# Mutating a nanobody against a Paeniclostridium sordellii ASCH domain protein

The target was an ASCH domain-containing protein from Paeniclostridium sordellii.

Target sequence: MKHIMHLKNDYFNLIDKNLKSIELRIYDQKRRLISVGDNIEFVNSLDAKTSILVEVTNIEIFRSFKDLIEHTDKKLLGWAHLSEDTILDKLREIYSIDDENKFGVVKITFKKIER

Starting nanobody, numbered sequentially along the chain: QVQLQESGGGLVQPGGSLRLSCAASGDISSIVSVGWYRQSPGKQRELVATIAKKNVALHVYSVKGRFTISRENAKNAWYLQMNSLKPEDTGVYYCHAFLKSEANSWGQGTQVTVSS

A model of the two together, with the target as the first chain:
């Protein structure tokens, strides 16, 4: 199964350079449909004509982003040089605490498909 | 609409086991995923485990290896097998369903108490 997800240009480029191999999201209805072995097409939000196809290699759920970050190599998120507190502040700017508590969070691990 | 009813909670000693059940009625075909949540005293409701189509089950890190969510194929029922229970697992456990309409359905909750 293939899923379409949008990424800001900076994160899109990190995947393209093989520097980011983990994506974080609220574990909403759409994310609950993703399984290991599925494909994700990451579409660049800045340029909808460009995309990267990846294969999902692992899925893990957590009750909060704090728990997720504590069990994740920050380098693979693309945030090798940021403290956990800074990462959590960035995630709070994107996702509400209410959604995080209501739905939980998901860590999606993937690899680029070279063809 | 979908109605959910939990059962199987109770008092258990640390290291013990419980099996929670969630029975669904109504428009079952509208269910996208079922999950178990828990609410400990003085804390927010939190996700424990989910199961979606094709019986793909996931468990949050803190219960992985101890809890197992499953579905009864012949019934409209879901289960949470809880092994190696700890005092911090104490709380009210809720069954939850995401529906195709993007609506949520919640059960009434069942109390689990882990105490010596």
């Amino acid at each position: 199964m293939k899923h379409i997800m949008h990424l800001k240009n900076d994160y899109f480029n990190l995947i393209d350079k093989n520097l980011k191999s983990i994506e974080l999201r609220i574990y909403d209805q759409k994310r609950r449909l993703i399984s290991v072995g599925d494909n994700i097409e990451f579409v660049n939000s800045l340029d909808a004509k460009t995309s990267i196809l990846v294969e999902v290699t692992n899925i893990e759920i957590f009750r909060s982003f704090k728990d997720l970050i504590e069990h994740t190599d920050k380098k693979l998120l693309g945030w090798a040089h940021l403290s956990e507190d800074t990462i959590l502040d960035k995630l709070r700017e994107i996702y509400s605490i209410d959604d995080e508590n209501k739905f939980g969070v998901v860590k999606i691990t993937f690899k680029k498909i070279e063809r | 609409q979908v109605q959910l009813q939990e059962s199987g909670g109770g008092l258990v000693q640390p290291g013990g086991s419980l099996r929670l059940s969630c029975a669904a009625s109504g428009d079952i075909s509208s269910i996208v995923s079922v999950g178990w949540y828990r609410q400990s005293p003085g804390k927010q409701r939190e996700l424990v485990a989910t199961i979606a189509k094709k019986n793909v089950a996931l468990h949050v890190y803190s219960v992985k290896g101890r809890f197992t969510i499953s579905r009864e194929n012949a019934k409209n029922a879901w289960y949470l097998q809880m092994n190696s229970l700890k005092p911090e697992d104490t709380g009210v456990y809720y069954c939850h369903a995401f529906l195709k309409s993007e609506a949520n359905s919640w059960g009434q909750g069942t109390q689990v108490t882990v105490s010596s």

All structures and outcomes here were computed, with designs judged by interface scores rather than by experiment.

## Round 1: T50E

The nanobody's T50, in CDR2, rested against target Y27. With glutamate there, the design ranked far lower than the starting nanobody, which remained the reference.

E50 kept the Y27 contact and formed a salt bridge with target R32, but nanobody Y37 lost its hydrogen bond to the backbone of target K102. The ion pair may not have repaid the cost of pulling a charge out of water.

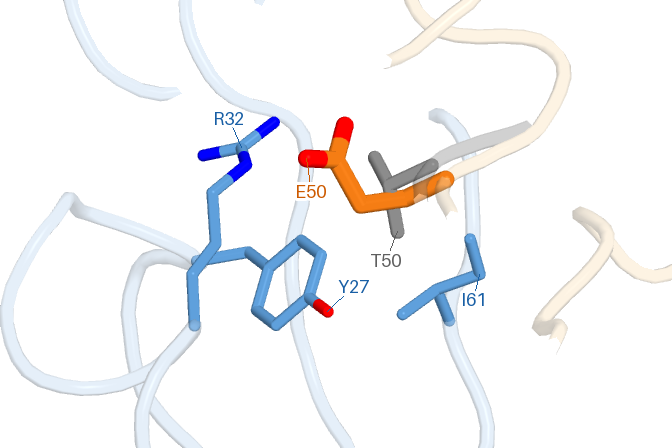
T50E beside target Y27, R32 and I61, with the old side chain gray, the new one orange and target residues blue. Only one of the repeated predictions is pictured each time, with dashes for its possible hydrogen bonds; the discussion ignores those that don't recur across predictions.

## Round 2: L58W and F98S

L58 in CDR2 lay against target I59 and I61, while F98 in CDR3 met target Q29, R32 and F103. The double mutant was far inferior by the score.

The model could not place it on the target with confidence. Tryptophan may have crowded one site, or serine left the other empty, but the effects could not be separated.

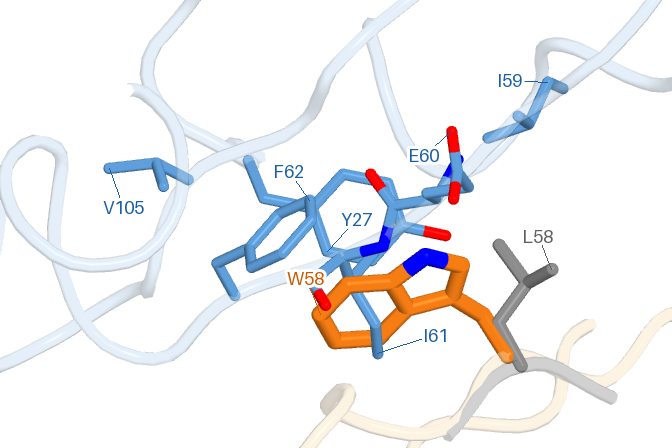
L58W, laid onto the earlier design's pose, near target Y27, I59, I61 and F62.

## Round 3: S33P and F98L

S33 in CDR1 only grazed target R32, one of the residues that F98 also touched. Predicted binding was weaker with this pair.

P33 leaned on R32, but L98 retained only target Q29, and nanobody L99 lost its backbone hydrogen bond to that glutamine. Either the rigid proline or the smaller leucine could have been responsible.

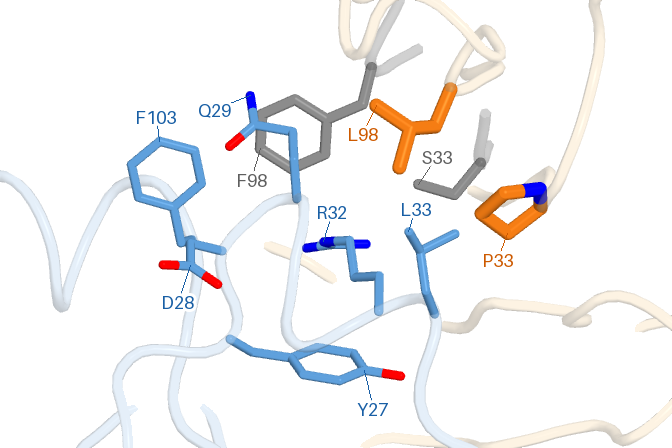
S33P and F98L among target Q29, R32 and F103.

## Round 4: A52T

A52 in CDR2 made only marginal contact with target R32. The threonine variant was more likely to bind, by the model, and became the reference.

T52 settled against R32, nanobody S33 gained a hydrogen bond to the same arginine, and nanobody Y37 reached target F103. The slightly larger, uncharged side chain probably filled spare room and helped hold the arginine in place.

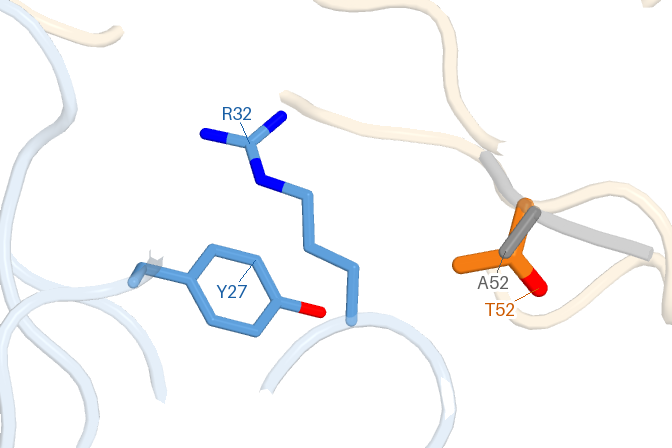
A52T next to target Y27 and R32.

## Round 5: S33D and F98M

S33 now hydrogen-bonded to target R32, and F98 touched target D28, Q29, R32 and F103. Mutating both made predicted binding much weaker, so the A52T design stayed the reference.

D33 formed a salt bridge with R32, and M98 kept the phenylalanine's partners except D28. Nanobody T50 and Y37 lost touch with target Y27 and F103, respectively. This round alone could not assign the damage to either mutation.

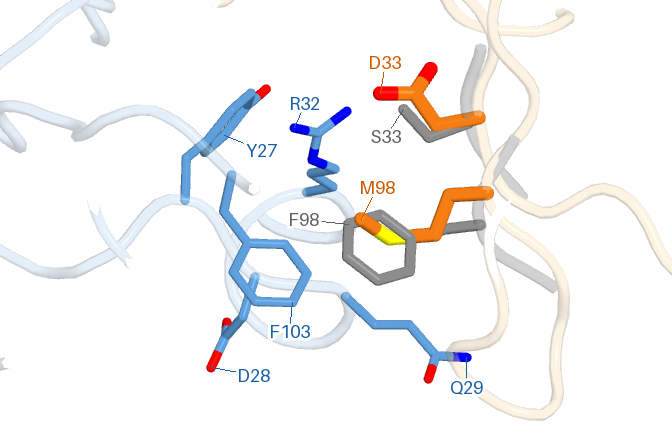
S33D and F98M with target D28, Q29, R32 and F103.

## Round 6: K54S and L58K

K54 in CDR2 brushed target M1, L33, S35 and D38, while L58 sat on target I59 and I61. The variant ranked far below the reference.

S54 had no lasting contact, and K58 still reached both isoleucines. A charge on that hydrophobic patch was a plausible cost, though the serine could have contributed.

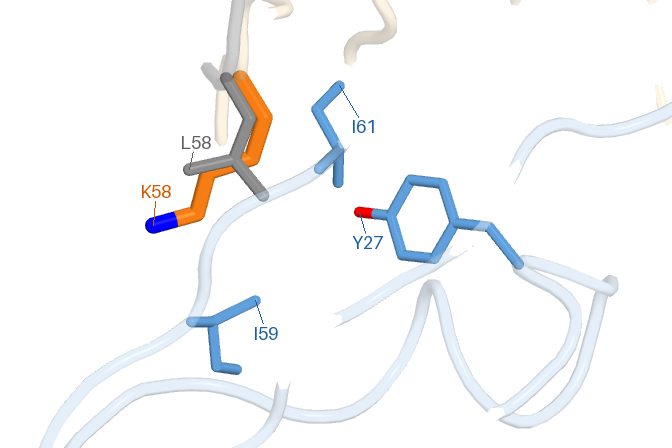
L58K against target Y27, I59 and I61.

## Round 7: V56T

V56 in CDR2 lightly touched target S35. Threonine left predicted binding about the same and was not carried forward.

T56 touched S35 just as faintly. The two side chains are similar in shape, and the added hydroxyl apparently found nothing useful to do.

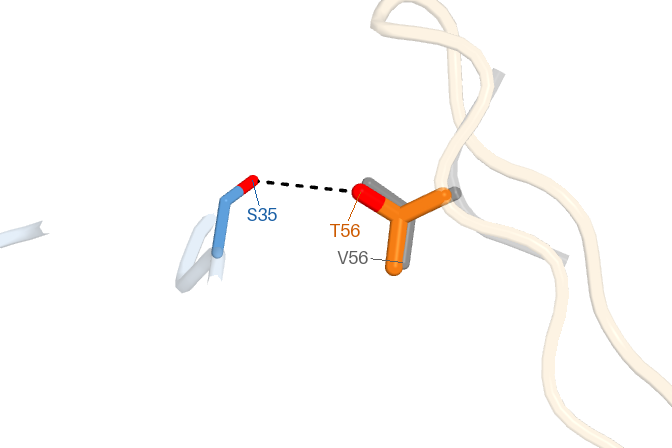
V56T near target S35.

## Round 8: L99F

L99 in CDR3 just skimmed target Q29. By the score, phenylalanine was roughly equal, and the reference stood.

The ring came no closer to engaging Q29. Some contacts elsewhere disappeared, including a hydrogen bond from nanobody Q44 to target N101, without evident cost. This side chain probably lay too far out for extra bulk to help.

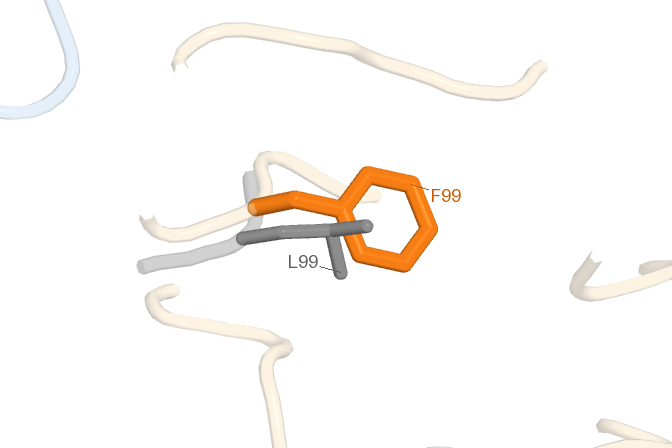
L99F, with no target residue close enough to draw.

## Round 9: F98Y

This mutation added a hydroxyl to the ring that lay against target D28, Q29, R32 and F103. The result was less likely to bind, by the model.

Y98 touched the same residues, so the contacts did not explain the decline. Perhaps the hydroxyl was awkward to accommodate in a site suited to nonpolar side chains.

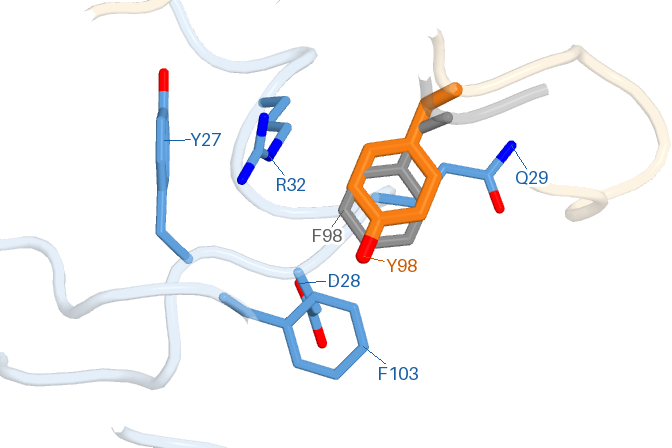
F98Y among target D28, Q29, R32 and F103.

## Round 10: L58S

Serine alone replaced the leucine that covered target I59 and I61. Predicted binding became much weaker.

S58 reached I61 but not I59, and the hydrogen bond between nanobody S33 and target R32 was also lost. With the change isolated, it seemed that this patch needed the hydrophobic bulk leucine supplied.

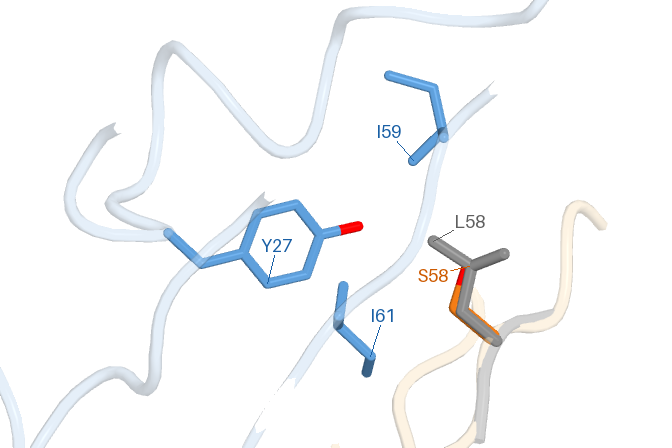
L58S beside target Y27, I59 and I61.

## Round 11: K54S and F98L

These mutations replaced the lysine loosely associated with target M1, L33, S35 and D38, and the ring touching target D28, Q29, R32 and F103. The design ranked about level with the reference and was not adopted.

S54 again found no stable partner. This time L98 held Q29, R32 and F103, and nanobody N104 reached target K102. Unless the mutations offset each other, neither the lysine nor an aromatic ring at 98 was essential.

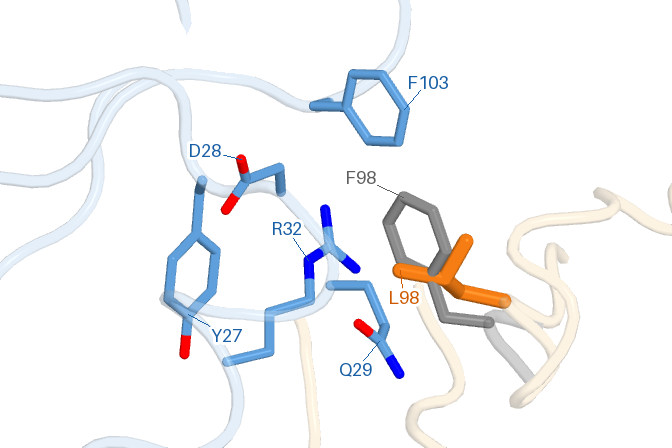
F98L facing target Q29, R32 and F103.

## Round 12: H59D and L99H

H59 in CDR2 barely reached target I61, and L99 was similarly peripheral to target Q29. Together, the mutations were inferior by the score.

D59 stayed marginal, while H99 made a backbone hydrogen bond to Q29. Nanobody Y61 gained a backbone hydrogen bond with target I61, but nanobody Y37 lost its bond to target R32. These mixed changes offered no clear explanation.

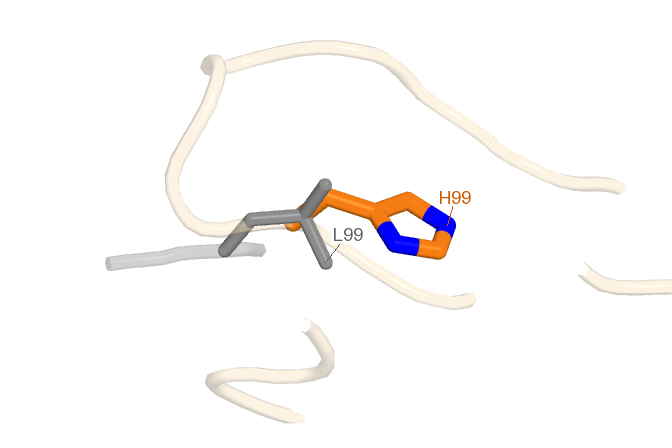
L99H, with no target residue near enough to be shown.

## Round 13: F98R

Arginine took the place of the phenylalanine nestled against target D28, Q29, R32 and F103. By the model, this design was far less likely to bind.

No reliable binding arrangement emerged. A positive charge next to target R32, in place of a nonpolar surface, was the likely problem.

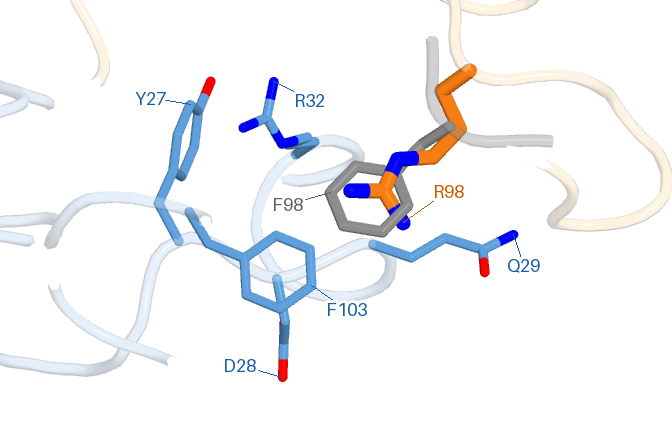
F98R with target D28, Q29, R32 and F103.

## Round 14: S33D

Aspartate, now on its own, replaced the serine hydrogen-bonded to target R32. The variant ranked much lower.

The salt bridge with R32 appeared again, while nanobody Y37 lost target F103 and nanobody F98 lost target D28. Aspartate alone could therefore account for the drop in round 5. As with T50E, pairing an acid with R32 seemed to cost more than it returned.

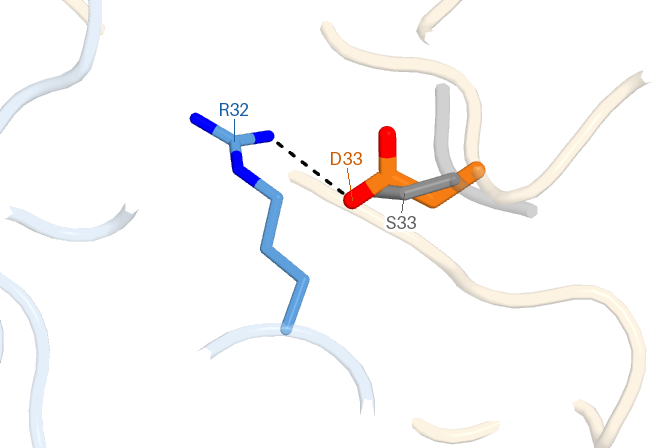
S33D beside target R32.

## Round 15: F98M and A103R

F98 contacted target D28, Q29, R32 and F103, whereas A103 in CDR3 had no consistent target partner. The double mutant was superior by the score and became the reference, retaining A52T.

M98 preserved the ring's contacts, and R103 stayed clear of the target. Nanobody L58 gained target Y27 and nanobody V56 settled onto target S35, although nanobody Y37 lost its hydrogen bond to target R32. Flexible methionine may have let the surfaces fit better, but an indirect effect of the arginine was also possible.

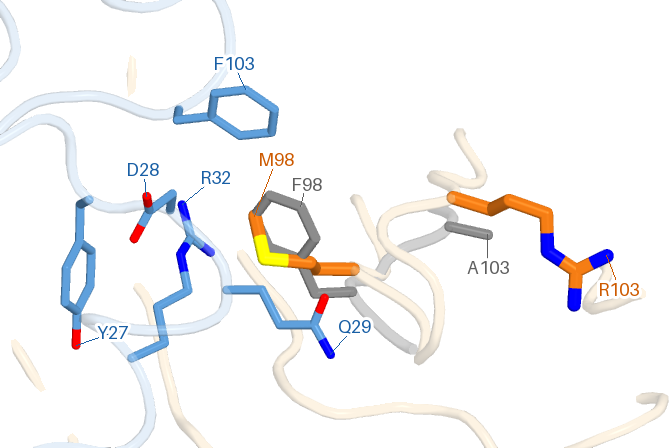
F98M and A103R, shown with target D28, Q29, R32 and F103.

## Round 16: K54N

K54 still made only glancing contact with target M1, L33 and S35. Asparagine gave stronger predicted binding and was carried into the new reference.

N54 formed a hydrogen bond to the backbone of target L33. Its amide apparently had the length and geometry for a bond that neither the long lysine nor the short serine had made.

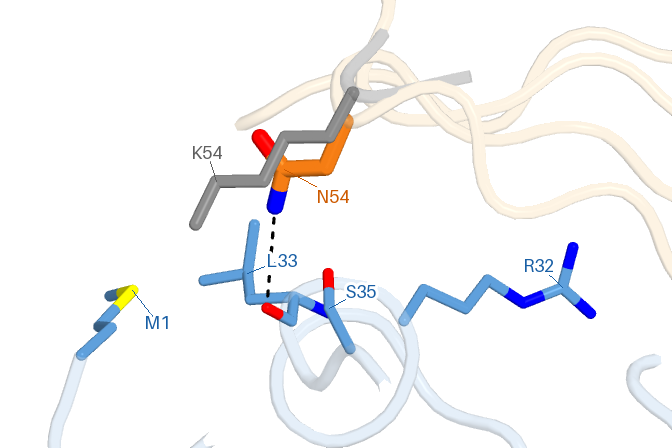
K54N near target M1, R32, L33 and S35.

## Round 17: S33T and L58V

S33 hydrogen-bonded to target R32, and L58 now spanned target Y27, I59 and I61. With both mutated, the design was far inferior by the score, leaving the reference unchanged.

The model found no convincing placement for it. Both substitutions look conservative, but each adds a branch close to the backbone, and valine also shortens the reach. Either could have spoiled the fit.

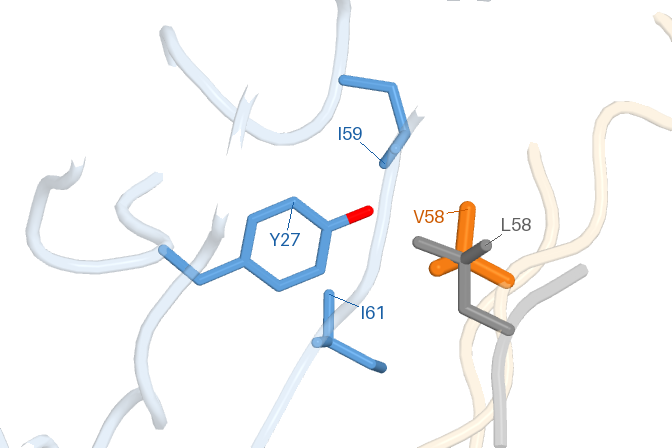
L58V with target Y27, I59 and I61.

## The final design

The best design came from round 16 and carried A52T, K54N, F98M and A103R. It ranked far higher than the starting nanobody, and its interface was predicted with confidence.

Final sequence: QVQLQESGGGLVQPGGSLRLSCAASGDISSIVSVGWYRQSPGKQRELVATITKNNVALHVYSVKGRFTISRENAKNAWYLQMNSLKPEDTGVYYCHAMLKSERNSWGQGTQVTVSS

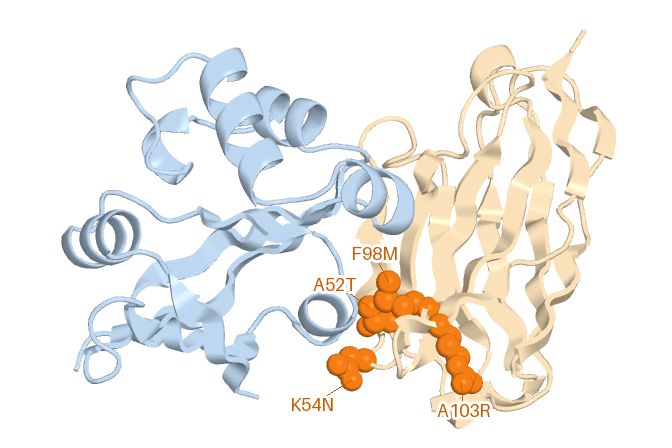
The final complex, with the target pale blue, the nanobody pale orange and side chains that differ from the start as orange spheres.

## What this target wants from a binder

The predictions favored uncharged partners around target R32: serine at nanobody position 33 for a hydrogen bond, threonine at 52 to rest against it, and a nonpolar side chain at 98 that also covered target D28, Q29 and F103. Methionine served there in the best design, though only tested alongside other mutations, and phenylalanine and leucine appeared workable.

On the patch formed by target Y27, I59 and I61, the predictions favored leucine at nanobody position 58, with T50 also meeting Y27. Every design that replaced L58 ranked far lower, although only serine was tried alone. At nanobody position 54, they favored asparagine bonding to the backbone of target L33.

Unmutated nanobody residues completed the modelled interface. Y37 bonded to the backbone of target K102, and L47, V60 and Y61 together covered target I61, F62 and H71. Nanobody E46 and K64 formed salt bridges with target R63 and E60, respectively.

The predictions argued against acids at nanobody positions 33 and 50, tyrosine or arginine at 98, and trimming L58 to serine, while V56T and L99F made little difference. Around target R32, a close neutral fit did more for predicted binding than a new salt bridge.